# Fitting a nanobody to a ribokinase surface

How can a binder cover exposed nonpolar side chains while accommodating the charges beside them? This site on a ribokinase from Ktedonobacterales poses that problem, with leucines and phenylalanines along its helices and strands, and glutamates and an arginine close by. All structures and binding effects here are computed, not measured in a laboratory.

Target sequence: MSRQPDFLTLGHVTRDVQADGSFTLGGTVTFAAQTAYHLGLAVAVVTCADAEVARLLLEALPGIALQICPSPQTTTFANRYHEGFRTQYLYERAVDIVETDIPWIGVTALALFSLVL

Starting nanobody: QVQLVESGGGLVQAGGSLRLSCAASGSTISTMNMGWYRQAPGKQRELVAVIRTDGGTKYADSVEGRSTISSDNAKNTVYLQLSSLKPEDTAVYYCNALILARDYRGGIRVYWGQGTQVTVSS

Modelled complex:
């Protein structure tokens, strides 16, 4: 962390695979972090992801401090639609975020979001 | 739907130069963080260069001083100029686009081109 955060979020970044083979990166952790950042807070994220997703996050979120623990997989979902109904499938799951990954120093607010499964 | 089409790859001798092009459609490049990545056989895809919407650029250490990323908004195209090419630059080069979305459905949309082969002979 280059600066003590006002707002720390923890949770898996997620890959949501689209029908056309493209994907989006998300998860409640990324949405909460972006919202806090746009409100002017110093924001940090703790997540676990594979190396490709980690690089993509660094390029997508340059104003947010990212602590990304290495994982062989990134939490990955696909949604399938049939006649207006959605079924969500879990394809991959990142390693758990553990207590030693959490930088407790100077955090004003902590938001913890569910880890998948 | 954003589509990215790379061109400009090919066979080149060591010490040579190439310019790769990435033509985008479905959105304007001024609204996307654009980048080039490469993947050599048996390796993970790695960053080469990024150009952000504010014009800021970033380069991997392996190509620093030998590469330039640029954009032409009128042609909706991003370029990667590579010079002083080495055999270790041999890879498939991929164009990448990142669009920051703030809805619950994805956050960050990620698009890849199909890639263009660069082969550097010794």
């Amino acid at each position: 962390m280059s600066r003590q955060p006002d707002f720390l979020t923890l949770g898996h970044v997620t890959r949501d695979v689209q029908a056309d083979g493209s994907f989006t990166l998300g998860g409640t952790v990324t949405f909460a972090a972006q919202t806090a950042y746009h409100l002017g807070l110093a924001v940090a994220v703790v997540t676990c992801a594979d190396a490709e997703v980690a690089r993509l996050l660094l390029e997508a979120l340059p104003g947010i401090a990212l602590q990304i623990c290495p994982s062989p997989q990134t939490t990955t979902f696909a949604n399938r639609y049939h006649e207006g109904f959605r079924t969500q499938y879990l394809y991959e799951r990142a390693v758990d975020i553990v207590e030693t990954d959490i930088p407790w120093i100077g955090v004003t607010a902590l938001a913890l979001f569910s880890l998948v499964l | 739907q954003v589509q990215l089409v790379e061109s400009g790859g090919g066979l080149v001798q060591a010490g040579g130069s190439l310019r790769l092009s990435c033509a985008a459609s479905g959105s304007t490049i001024s609204t996307m963080n654009m980048g080039w990545y490469r993947q050599a056989p048996g390796k993970q895809r790695e960053l080469v260069a990024v150009i952000r919407t504010d014009g800021g650029t970033k380069y991997a250490d392996s190509v620093e001083g030998r590469s330039t990323i640029s954009s032409d908004n009128a042609k909706n195209t991003v370029y990667l100029q590579l010079s002083s090419l080495k055999p270790e630059d041999t890879a498939v080069y991929y164009c990448n686009a990142l669009i920051l979305a703030r809805d619950y459905r994805g956050g960050i949309r990620v698009y890849w081109g199909q890639g263009t082969q660069v082969t550097v002979s010794s």

Numbering is sequential along each chain, not by an antibody scheme. Mutations are always in the binder, and each step is compared with the parent sequence, the best design so far.

## Step 1: N96D

Would N96D disrupt binding to the target?

Prediction: Yes, severely. N96, at the base of CDR3, grazes target L56, whereas the mutant has no reliable docked structure. Aspartate keeps the shape but adds a charge, which may be costly beside a leucine on an acidic helix.

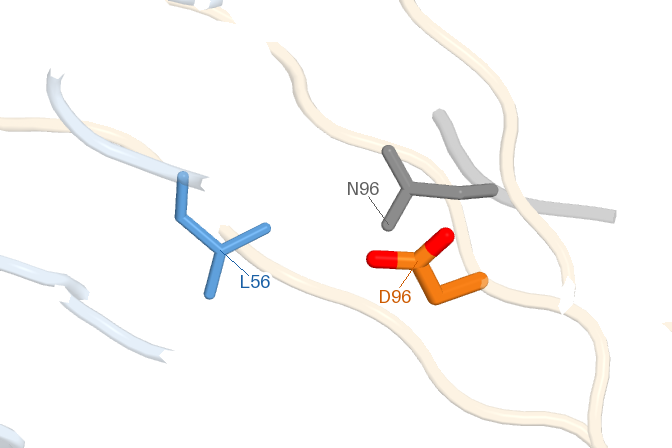
N96D near target L56, with the old side chain gray, the new one orange and target residues blue. Only one of the repeated predictions is pictured each time, with dashes for its possible hydrogen bonds; some don't hold up in repeat predictions, and the text doesn't count them.

## Step 2: R102K

Is a colleague right that R102K weakens binding?

Prediction: No, binding is comparable. Neither side chain holds a steady target contact from this CDR3 position, which probably explains the tolerance. Binder Q1 gains packing against target D20, but the parent sequence stays.

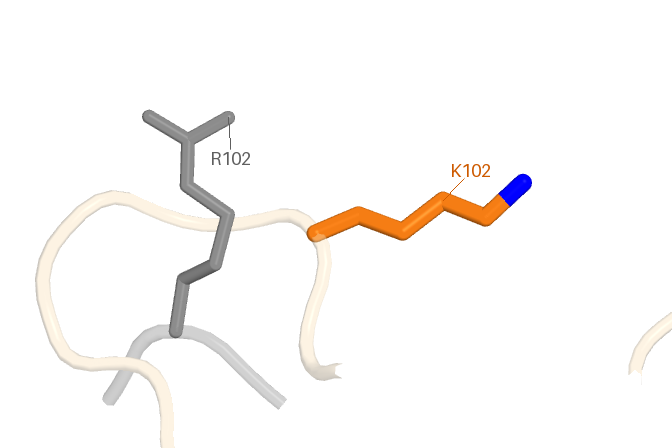
R102K, with the old binder laid onto the new pose and no target residue close enough to draw.

## Step 3: G106Y and I108V

Are G106Y and I108V together bad news for binding?

Prediction: Yes, very bad news. In the parent's CDR3, G106 brushes target T24, while I108 forms a backbone hydrogen bond with target L25 and packs against L25, A60 and L61. The mutant finds no convincing pose. Valine may underfill that patch, or tyrosine may restrict the loop; the pair cannot tell us which.

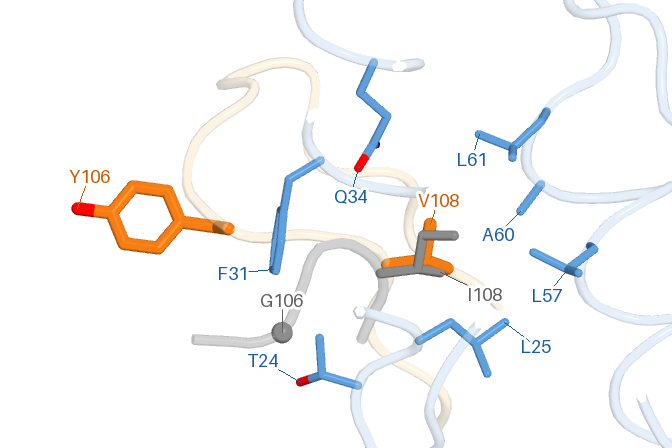
G106Y and I108V with target T24, L25, F31, Q34, L57, A60 and L61.

## Step 4: K58R

Does K58R impair binding?

Prediction: No, it improves binding. Both side chains pack against target E59 from CDR2 and form a salt bridge with it. Arginine also approaches the like charge of target R55, but its broad guanidinium group may engage the glutamate well enough to compensate. K58R is carried forward.

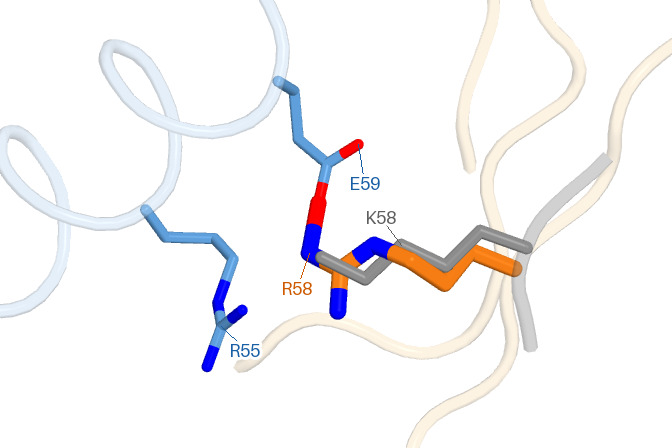
K58R with target R55 and E59.

## Step 5: L100V

Would L100V disrupt binding?

Prediction: No, it enhances binding. In the parent, CDR3's L100 only skims target Q34 and L61; valine packs against target A60. Elsewhere, binder W112 gains contact with target E52, while binder N33 loses its hydrogen bond to the target E59 backbone. The shorter side chain may let the loop settle more snugly. L100V is kept.

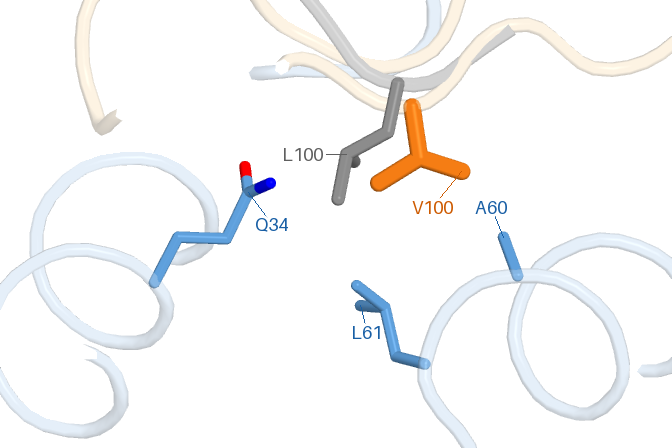
L100V with target Q34, A60 and L61.

## Step 6: I108E

Does the I108E variant bind more poorly, as a colleague suspects?

Prediction: Yes, far more poorly. Isoleucine covers target L25, A60 and L61, and with glutamate no dependable complex emerges. Burying a carboxylate there would probably strip away its water without supplying a partner charge.

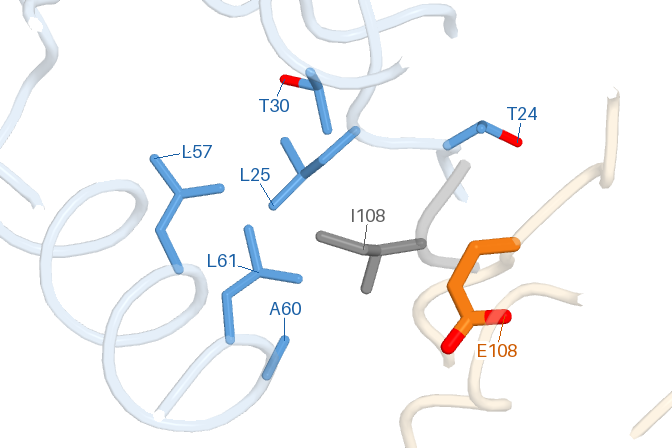
I108E laid onto the earlier pose, with target T24, L25, T30, L57, A60 and L61.

## Step 7: Y111G

May I ask whether Y111G is bad news for binding?

Prediction: Yes, the loss is large. Y111 in CDR3 rests against target S22, and the mutant has no well-defined pose. Glycine removes that packing and may also loosen the backbone next to binder V110, which pairs with the target's strand.

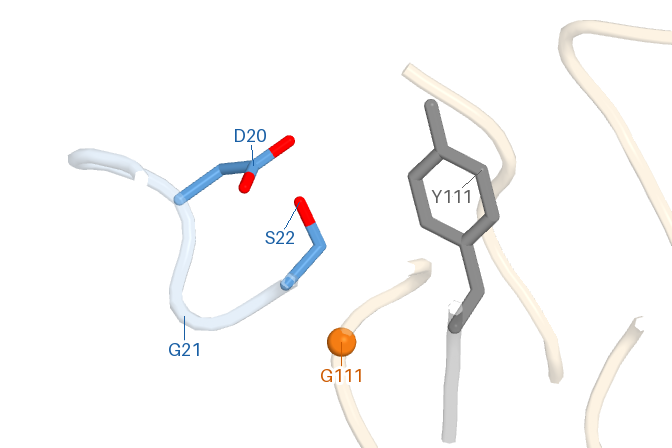
Y111G laid onto the earlier pose, with target D20, G21 and S22.

## Step 8: V110I and Y111I

Do V110I and Y111I impair binding?

Prediction: Yes, greatly. Like valine, I110 makes a backbone hydrogen bond with target F23 and packs against F23, L25 and L56. I111 loses tyrosine's contact with target S22. That is the visible change, but this pair alone cannot assign the blame.

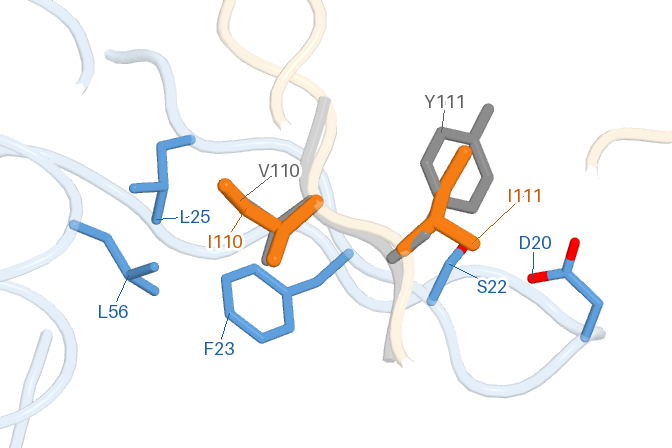
V110I and Y111I with target D20, S22, F23, L25 and L56.

## Step 9: I108F

Would I108F disrupt binding?

Prediction: Yes, badly. Phenylalanine keeps isoleucine's contacts and reaches target T30 and Q34 too, and binder N33 regains its hydrogen bond. However, binder V100 leaves target A60, and binder W112 leaves target L56. The ring may gain its contacts by prying other parts of the interface apart.

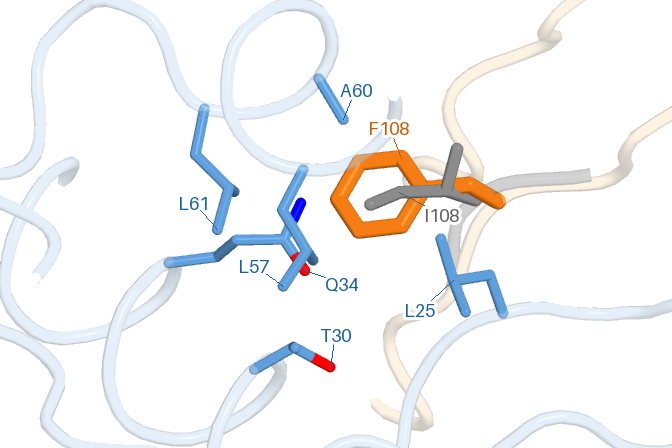
I108F with target L25, T30, Q34, L57, A60 and L61.

## Step 10: V100G and R105S

A colleague expects V100G with R105S to weaken binding. Do you agree?

Prediction: Yes, it is much weaker. In the parent, V100 packs against target A60 and CDR3's R105 lightly touches target F31; the mutant cannot be placed with confidence. Losing valine's nonpolar surface is a plausible cause, though neither mutation is isolated.

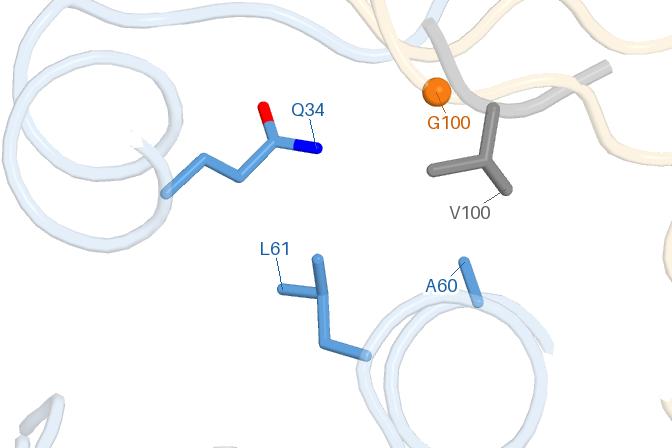
V100G with target Q34, A60 and L61.

## Step 11: V110I

Is V110I by itself bad news for binding?

Prediction: Yes, binding falls sharply. The backbone bond to target F23 and the packing against F23, L25 and L56 all persist, so the contacts do not explain the result. Perhaps the extra carbon crowds a tight space. This mutation alone could account for the outcome of step 8.

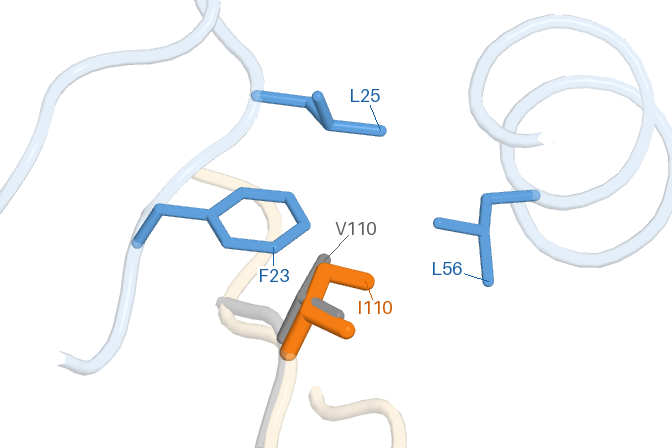
V110I with target F23, L25 and L56.

## Step 12: R102Y

Does R102Y impair binding?

Prediction: No, binding is left intact. Arginine now just reaches target H38, while tyrosine packs against Q34 and H38. The added contact brings no clear benefit, suggesting a peripheral position, and R102 stays.

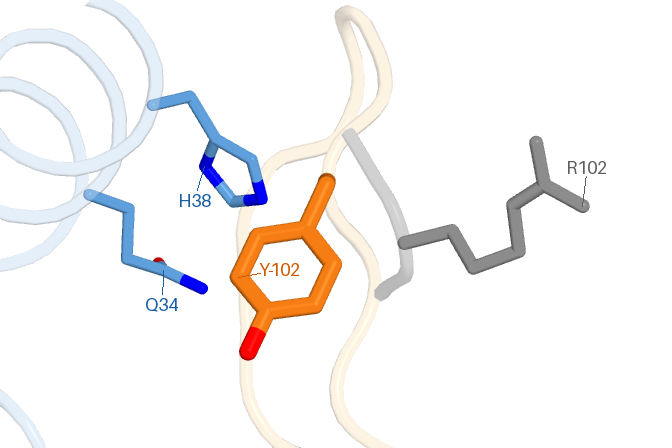
R102Y with target Q34 and H38.

## Step 13: R109S and V110H

Would R109S with V110H disrupt binding?

Prediction: Yes, drastically. CDR3's R109 grazes target F23 and T24, and V110 nestles among target F23, L25 and L56. The mutant lacks a credible pose. A larger, polar histidine probably suits that niche poorly, although R109S may contribute.

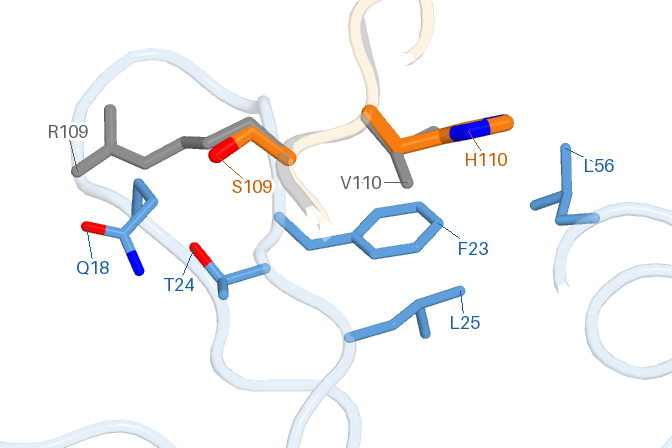
R109S and V110H laid onto the earlier pose, with target Q18, F23, T24, L25 and L56.

## Step 14: V110P

Is it true, as a colleague thinks, that V110P weakens binding?

Prediction: Yes, by a wide margin. Valine's backbone bonds to target F23, whereas the proline variant has no trustworthy pose. Proline lacks an amide hydrogen and restricts the backbone, so it likely spoils the strand pairing.

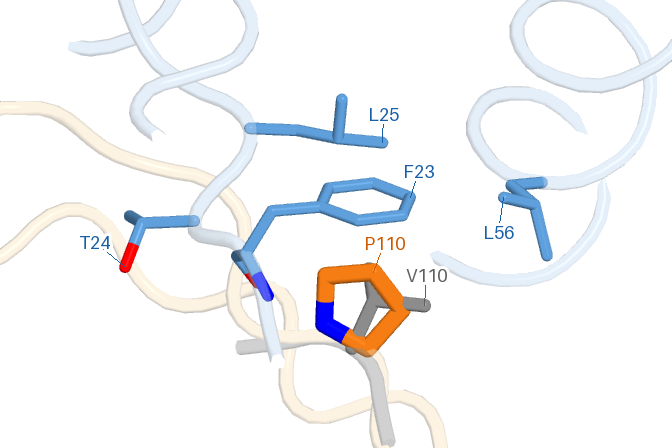
V110P laid onto the earlier pose, with target F23, T24, L25 and L56.

## Step 15: T57I and Y104P

Are T57I and Y104P bad news for binding?

Prediction: No, they are good news. Position 57 in CDR2 makes no steady target contact before or after. In CDR3, Y104 only brushes target F31 and T35, but P104 packs against F31, Q34 and H38, and binder R105 now packs against F31. Proline may shape the loop to fit this helix, though its effect is not separated from that of T57I. Both are carried forward.

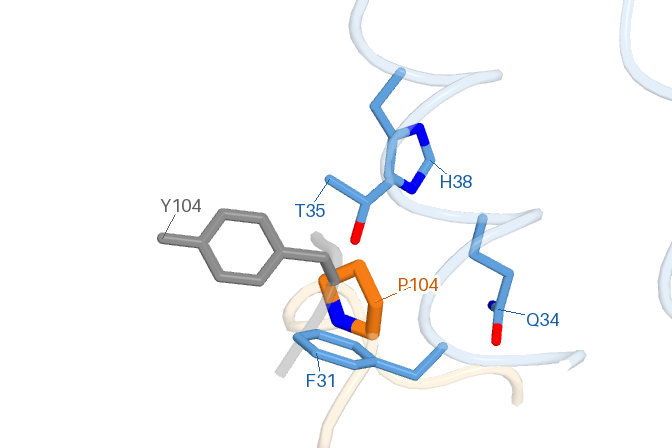
Y104P with target F31, Q34, T35 and H38.

## Step 16: R58K and G107T

Do R58K and G107T impair binding?

Prediction: Yes, binding is impaired. Lysine retains the salt bridge to target E59 and remains near target R55. In CDR3, G107 skims target T24 and L25, while threonine packs against T24. Binder G106 gains a backbone hydrogen bond to target Q34, but binder P104 loses target F31 and Q34, and binder R109 loses its hydrogen bond to T24. Step 4 suggests that lysine costs something, and threonine may also shift the loop. Neither is kept.

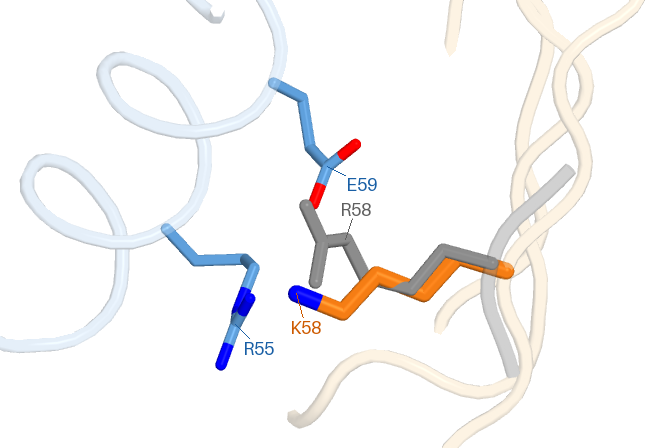
R58K with target R55 and E59.

## What this target wants

The best design carries T57I, K58R, L100V and Y104P. Its modelled interface is confident, and it is predicted to bind far better than the starting nanobody.

Final sequence: QVQLVESGGGLVQAGGSLRLSCAASGSTISTMNMGWYRQAPGKQRELVAVIRTDGGIRYADSVEGRSTISSDNAKNTVYLQLSSLKPEDTAVYYCNALIVARDPRGGIRVYWGQGTQVTVSS

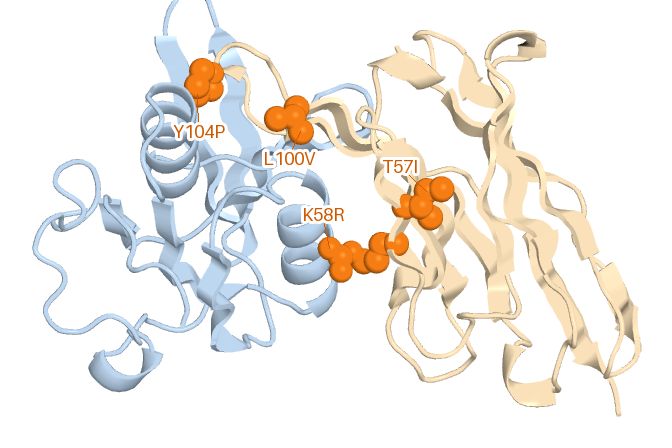
The final complex, with the target pale blue, the binder pale orange and the side chains that differ from the start as orange spheres.

The predictions favor a CDR3 that pairs its backbone with target F23 and L25 through binder V110 and I108. These positions call for closely sized, branched nonpolar side chains: valine at 110 and isoleucine at 108. Beside them, the models favor keeping Y111 against target S22.

On the target's helices, they favor valine at binder position 100 against A60, and arginine at 58 for the salt bridge to E59. Binder P104 against target F31, Q34 and H38 is favored too, though tested only alongside I57. Position 102 tolerates lysine or tyrosine.

The predictions argue against acidic side chains at binder positions 96 and 108, extra bulk at 108 or 110, proline at 110 and glycine at 111. Touching more of this target helps little unless the existing fit survives.